Side-chain substitutions in a minibinder against an ascorbate-specific EIIA component

The target is the EIIA component of an ascorbate-specific phosphotransferase system (PTS) from the Terrabacteria group. Its site combines a helical surface, bearing both nonpolar and charged side chains, with neighbouring loops and strands.

The target sequence is: MICDLITDQSYLEDVVCADWEELVEIGGGLLVKQGSVEPRFIQSIKDTIAEFGAYMVLVDDIAFFHGRPEAGVKETSMSLALLRNPVYLSEKRIKAAFTFAAVDKSSHLELMRELGGYLQDESFMDLLRNHGGKTAIMERLHKGAKLE

The starting design is a helical minibinder of 73 residues: SKSPRELFIERARRAARRILAKMLDGSLTNENIEELLDRFMEKNKDKEFKEEDIKSDVNDFIAEVLSWYFFER

Predicted structure:
Amino acid sequence: MICDLITDQSYLEDVVCADWEELVEIGGGLLVKQGSVEPRFIQSIKDTIAEFGAYMVLVDDIAFFHGRPEAGVKETSMSLALLRNPVYLSEKRIKAAFTFAAVDKSSHLELMRELGGYLQDESFMDLLRNHGGKTAIMERLHKGAKLE
Amino acid sequence: SKSPRELFIERARRAARRILAKMLDGSLTNENIEELLDRFMEKNKDKEFKEEDIKSDVNDFIAEVLSWYFFER
Repeated sequence: MICDLITDQSYLEDVVCADWEELVEIGGGLLVKQGSVEPRFIQSIKDTIAEFGAYMVLVDDIAFFHGRPEAGVKETSMSLALLRNPVYLSEKRIKAAFTFAAVDKSSHLELMRELGGYLQDESFMDLLRNHGGKTAIMERLHKGAKLE
Repeated sequence: SKSPRELFIERARRAARRILAKMLDGSLTNENIEELLDRFMEKNKDKEFKEEDIKSDVNDFIAEVLSWYFFER
């Protein structure tokens, strides 16, 4: 469950960074620090963006950074970083970024199923865009997980 | 009236198009949605669709759409 993966250790708000590369380093760095991925996972995200472009900014203001499973993923994990000021990937504005890793296809599909639910919940998406705060965001992540 | 299978198809297409409308680039198109839905229906051609399962089945389809977007494109 996404609500179990985003913890005090993998959530960060009021983030100040200069560009999207630093944002990837911050979000991926939380996962490195907790032992969920190796440092080369961060470079795999940047390599994927270099090859395929800005598709990871899926919707207005929110990026979903991911790397290849074989690129140093030790366990399924996810971080959430909320920016004080936006950064841009190409022309796409980012105010919040998830960074996620899945150890296998089953875990990946489970994350995609939950992500699909959150994407269809506009009030939750706006909470991420609009300074909702840790308590409100974590409560909504928990509530979504229980609604199935 | 529509069969559970037809209702699933209508609801799945609608849900995927709502996600498409929120996305910032053209990487997910209506043509992609129809191709992905055809794939899903072929994999499930022997499945008995039921009205009580449609929400869950639509969520499974949306998971496949998002997995394709992040993993396969």

All structures and changes in binding described here are computational predictions rather than experimental observations. Each design makes one substitution in the baseline, meaning the best design so far, and is compared with it.

Relative to the baseline, Y69→M is predicted to bind worse. The tyrosine, in the binder's third helix, lies against target Y55 and L58 and hydrogen-bonds to the Y55 backbone. Methionine only grazes these residues and has no hydroxyl, so the loss may reflect both poorer packing and the missing bond.

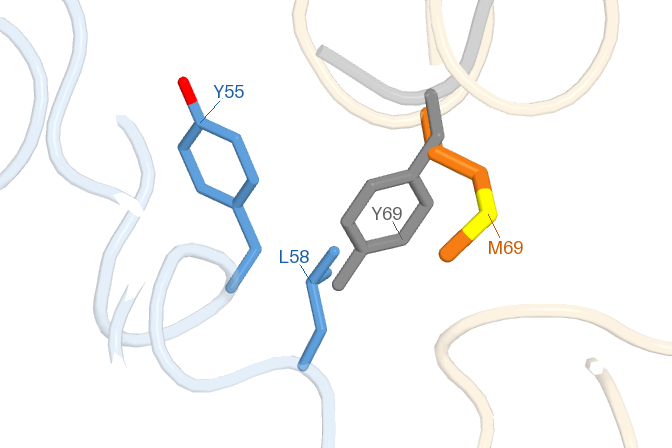
Y69→M beside target Y55 and L58, with the old side chain in gray, the new one in orange and target residues in blue. Here and below, any dashes link polar atoms that lie close in one sampled model; the text counts only contacts that most of the models share.

If we introduce K22→E, the prediction is much looser binding. From the first helix, the lysine forms a salt bridge with target E122 and a hydrogen bond to the backbone of L119. Glutamate keeps no lasting contact, and reversing the charge presumably turns attraction to E122 into repulsion.

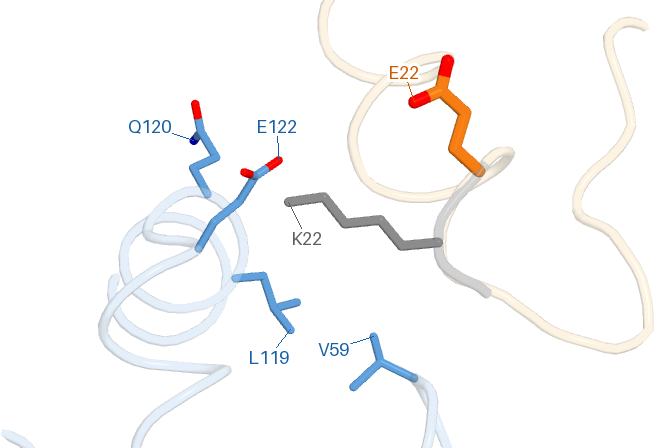
K22→E with target V59, L119, Q120 and E122.

Carrying D25→E, the binder is expected to bind about as well as the baseline. This loop aspartate only brushes target Y55 and K92, and glutamate keeps the charge without settling against either. Elsewhere, binder L24 gains contact with target V57 and binder F70 with target L115, to no evident benefit. The substitution is not kept.

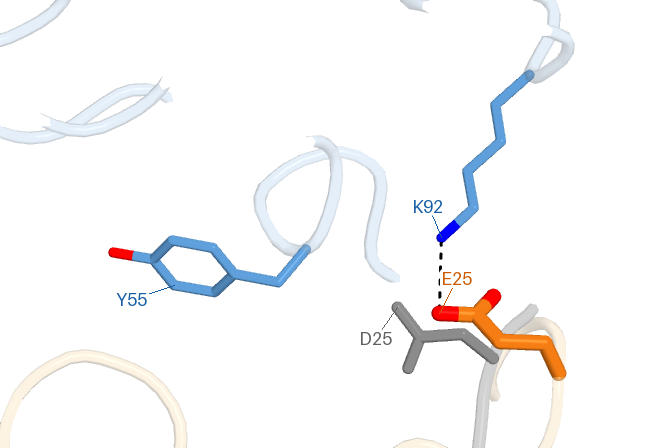
D25→E near target Y55 and K92.

For F70→P, the computed verdict on binding is strongly unfavorable. The phenylalanine, late in the third helix, nestles among target Y55, L58, F64, H66 and M112, while its backbone hydrogen-bonds to H66. The proline variant cannot be placed reliably on the target, so its contacts are unknown. Proline removes the aromatic ring and tends to disrupt helices, and either effect could contribute.

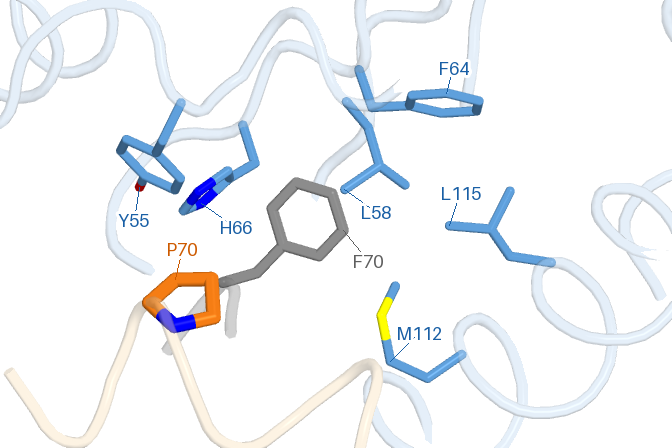
F70→P laid onto the earlier design's pose, with target Y55, L58, F64, H66, M112 and L115.

The predicted effect of D25→I is to weaken binding. Isoleucine gives up the loop aspartate's faint contact with target Y55 and K92. Since glutamate also loses that contact yet is tolerated, the likelier cause is the missing negative charge, which may attract K92 from a distance.

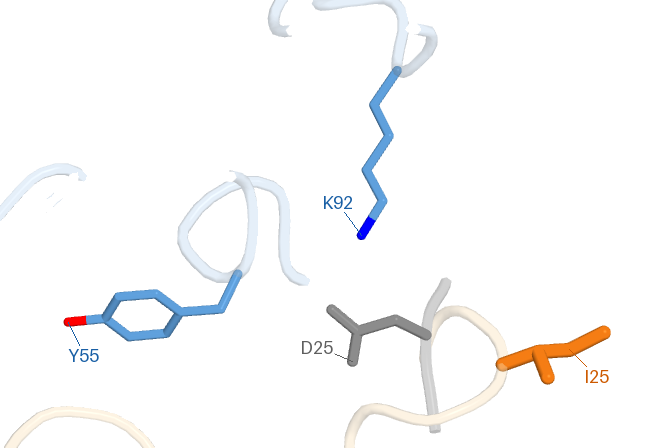
D25→I near target Y55 and K92.

Compared with the baseline, I62→A is predicted to bind far worse. This third-helix isoleucine only skims target G116, and alanine has no persistent target contact, while binder L66 loses its packing against target L115. These small changes hardly explain so large an effect. The isoleucine may support the binder's own packing and so position the helix.

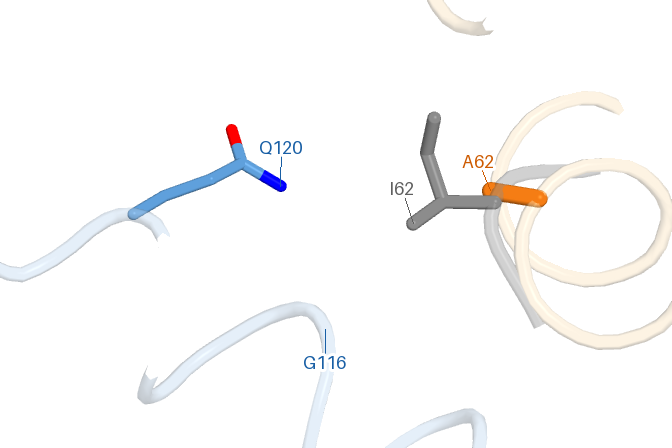
I62→A with target G116 and Q120.

If we introduce N59→L, we can expect tighter binding. The asparagine, in the third helix, rests against target R113. Leucine retains that contact and also reaches target L147, while binder I62 settles onto target G116. A nonpolar side chain plausibly suits the surface formed by L147 and the aliphatic stem of R113. This design becomes the baseline.

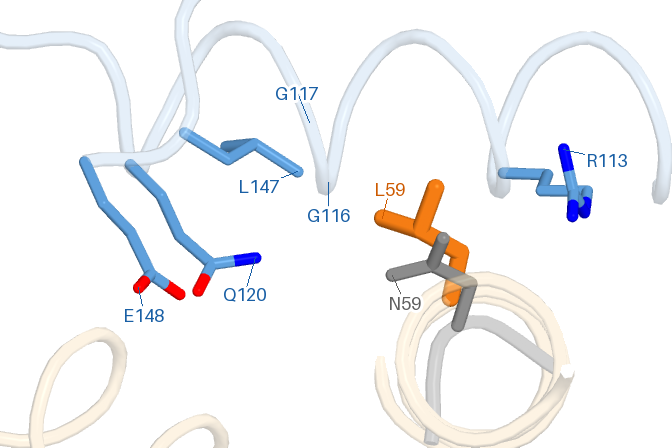
N59→L with target R113, G116, G117, Q120, L147 and E148.

With D60→Q, the design is modelled as a weaker binder than the new baseline. The aspartate, also in the third helix, forms a salt bridge with target R113, whereas neutral glutamine scarcely meets it. Polarity alone appears to be a poor replacement for the charge.

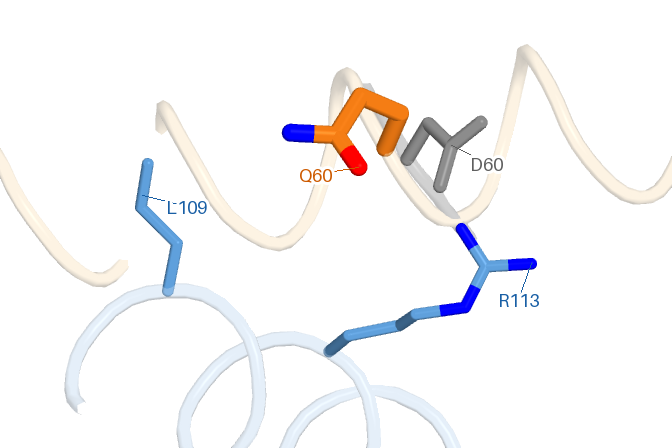
D60→Q with target L109 and R113.

For A15→T, the predicted verdict on binding is neutral. The larger threonine turns a marginal contact between the binder's first helix and target Q120 into closer packing. That added contact seems to contribute little, and alanine stays.

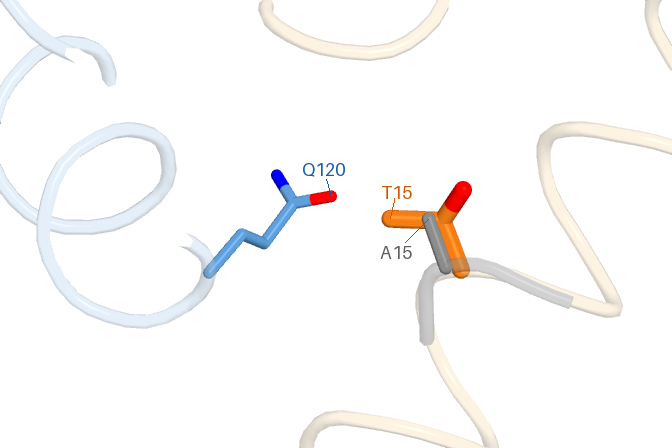
A15→T beside target Q120.

E35→R is expected to leave binding essentially as it is. Neither side chain engages the target from this position in the second helix, which probably explains why a charge reversal is tolerated. The baseline is unchanged.

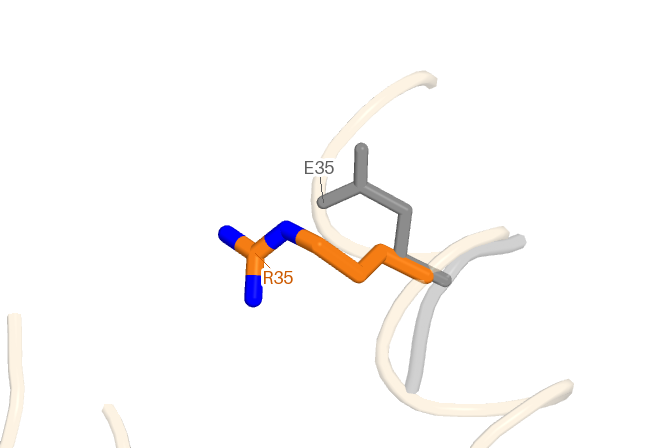
E35→R, with no target residue close enough to be drawn.

Relative to the baseline, M23→T is predicted to bind about the same. Either loop residue lies against target L58. With threonine, binder L24 loses its backbone hydrogen bond to L58, while binder D25 gains a salt bridge to target K92. These changes may offset each other, and methionine is retained.

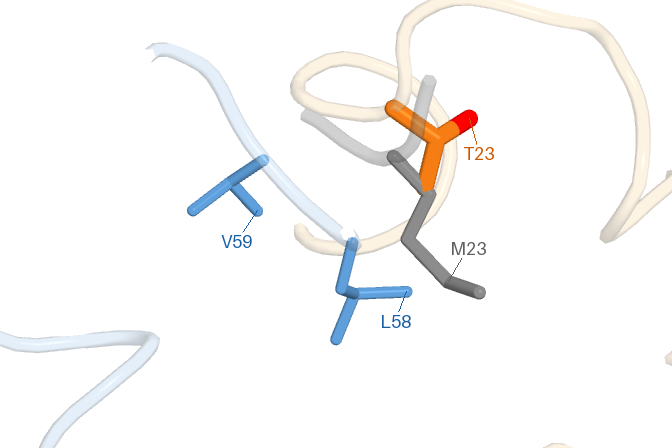
M23→T with target L58 and V59.

If we introduce S56→D, modelled binding holds steady. The third-helix serine hydrogen-bonds to target R113 through both backbone and side chain. Aspartate replaces these bonds with a salt bridge, and binder S67 comes against target H108. One polar arrangement seems about as useful as the other, so serine stays.

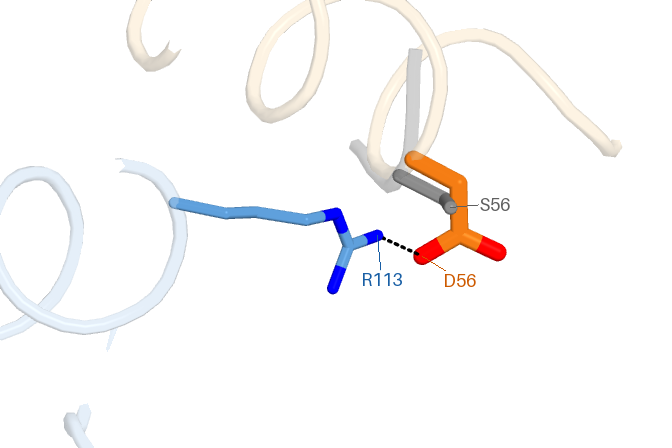
S56→D beside target R113.

Carrying L20→K, the design is predicted to be a stronger binder than the baseline. Neither residue makes a stable target contact from this first-helix position, although binder L24 now leans on target V57. That contact also appears with the neutral D25→E, so the contacts do not readily explain the gain. An effect on the binder's conformation or overall charge is possible. L20→K joins N59→L in the baseline.

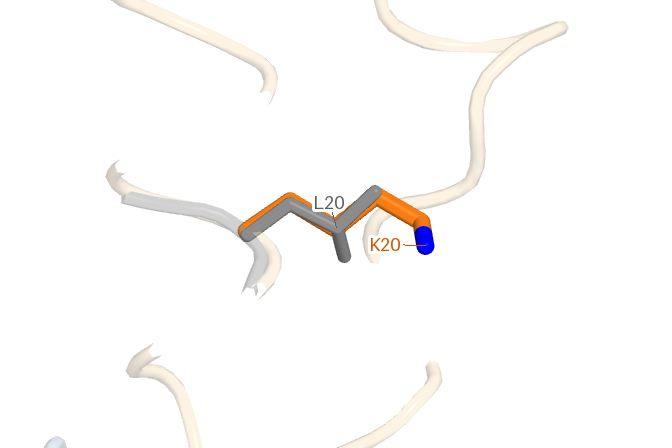
L20→K, with no target residue near enough to be shown.

For S67→D, the computed verdict on binding is neutral. In the current baseline, this third-helix serine hydrogen-bonds to target H108. Aspartate keeps that bond, fits against target K105, H108 and L109, and forms a salt bridge with K105. The cost of stripping water from the charged groups may cancel these gains, and the substitution is not carried forward.

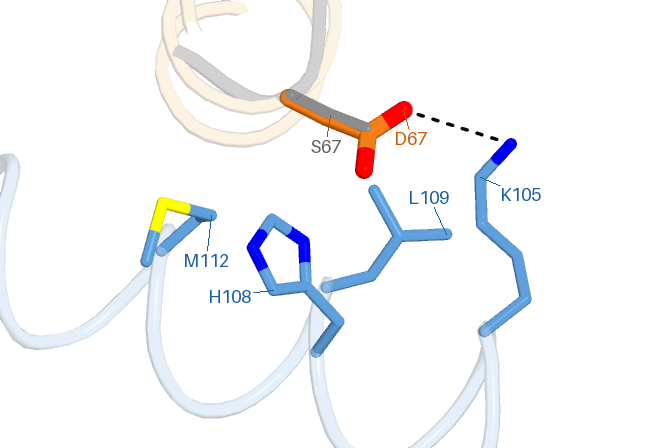
S67→D with target K105, H108, L109 and M112.

D25→A is predicted to weaken binding. The loop's glancing contacts with target Y55 and K92 disappear, and binder K22 exchanges its hydrogen bond to the target L119 backbone for simple packing. Small and bulky nonpolar replacements both fare worse while glutamate is tolerated, which suggests that an acidic group matters more here than size.

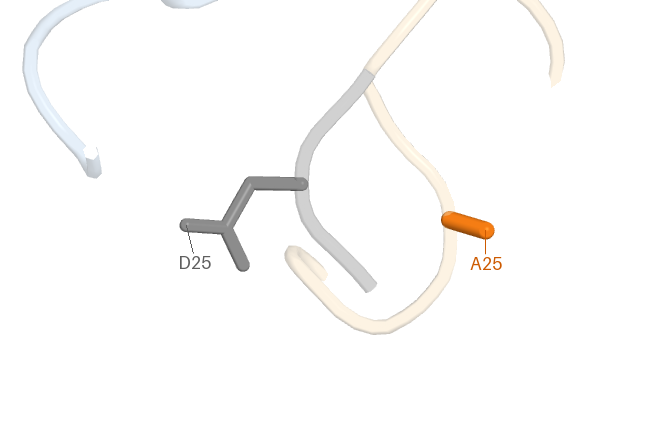
D25→A, with the old binder laid onto the new pose and no target residue close enough to be drawn.

Against the baseline, F70→I is expected to bind worse. Isoleucine still meets target F64 and H66 and makes a backbone hydrogen bond to H66, but it lacks the ring's contacts with Y55, L58 and M112. The binder's loop is affected too: M23 parts from target L58, and L24 loses both its contact with target V57 and its backbone bond to L58. New contacts from binder K22, D25 and F71 to target V59, Y55 and F100, respectively, do not compensate. The pocket appears to need the reach of the ring as well as its nonpolar character.

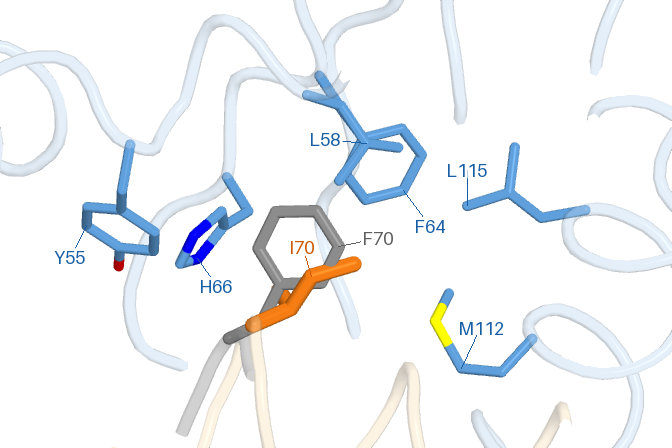
F70→I with target Y55, L58, F64, H66, M112 and L115.

With I62→Q, the design is computed to be a weaker binder than the baseline. Glutamine trades the isoleucine's packing over target G116 for a hydrogen bond to Q120, and the backbone of binder F70 gains one to target Y55. However, binder I19 and L24 lose contact with target Q120 and V57, respectively, and binder K22 loses its bond to the target L119 backbone. Taken with the alanine result, this suggests that the position needs nonpolar bulk.

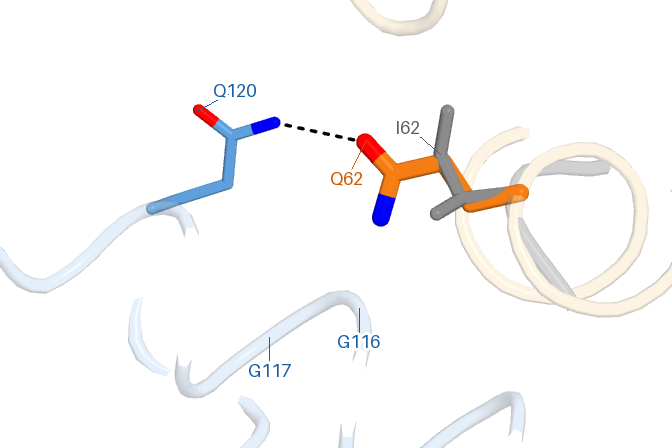
I62→Q with target G116, G117 and Q120.

The best design overall carries L20→K and N59→L. It is predicted to bind far better than the starting design, and its interface is modelled with confidence.

Its sequence is: SKSPRELFIERARRAARRIKAKMLDGSLTNENIEELLDRFMEKNKDKEFKEEDIKSDVLDFIAEVLSWYFFER

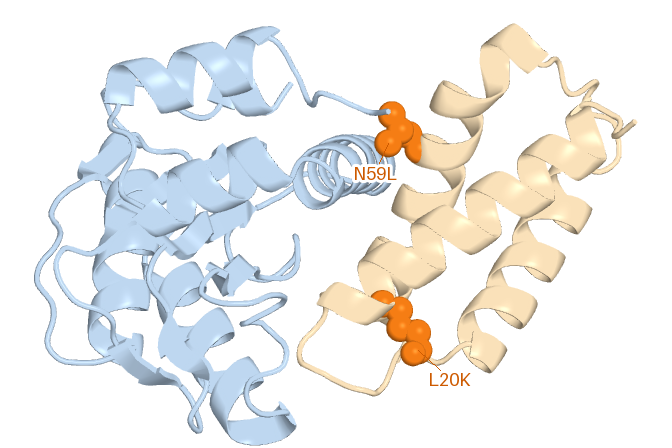
The whole final complex, with the target in pale blue, the binder in pale orange and the side chains introduced by L20→K and N59→L as orange spheres.

The predictions favor a binder whose third helix presents large nonpolar side chains to this target. Phenylalanine at position 70 fills the pocket lined by target Y55, L58, F64, H66 and M112, while tyrosine at 69 combines packing with a hydrogen bond to the target backbone. Isoleucine at 62 covers target G116, and leucine at 59 spans target R113 and L147. Binder A63, L66 and the loop residue L24 also sit in the interface, although no substitution tests them.

Around this core, the predictions favor complementary charges: lysine at binder position 22 for target E122, aspartate at 60 for target R113, and an acidic residue at 25, near target K92. Lysine is also preferred to leucine at 20, despite having no direct partner. Binder positions 15, 23, 35, 56 and 67 tolerate the replacements tried, and extra contacts there bring no clear predicted gain. The changes to avoid most are charge reversal at 22, proline at 70 and truncation at 62, followed by other losses of the aromatic rings at 69 and 70, a polar residue at 62, and removal of the negative charge at 25 or 60.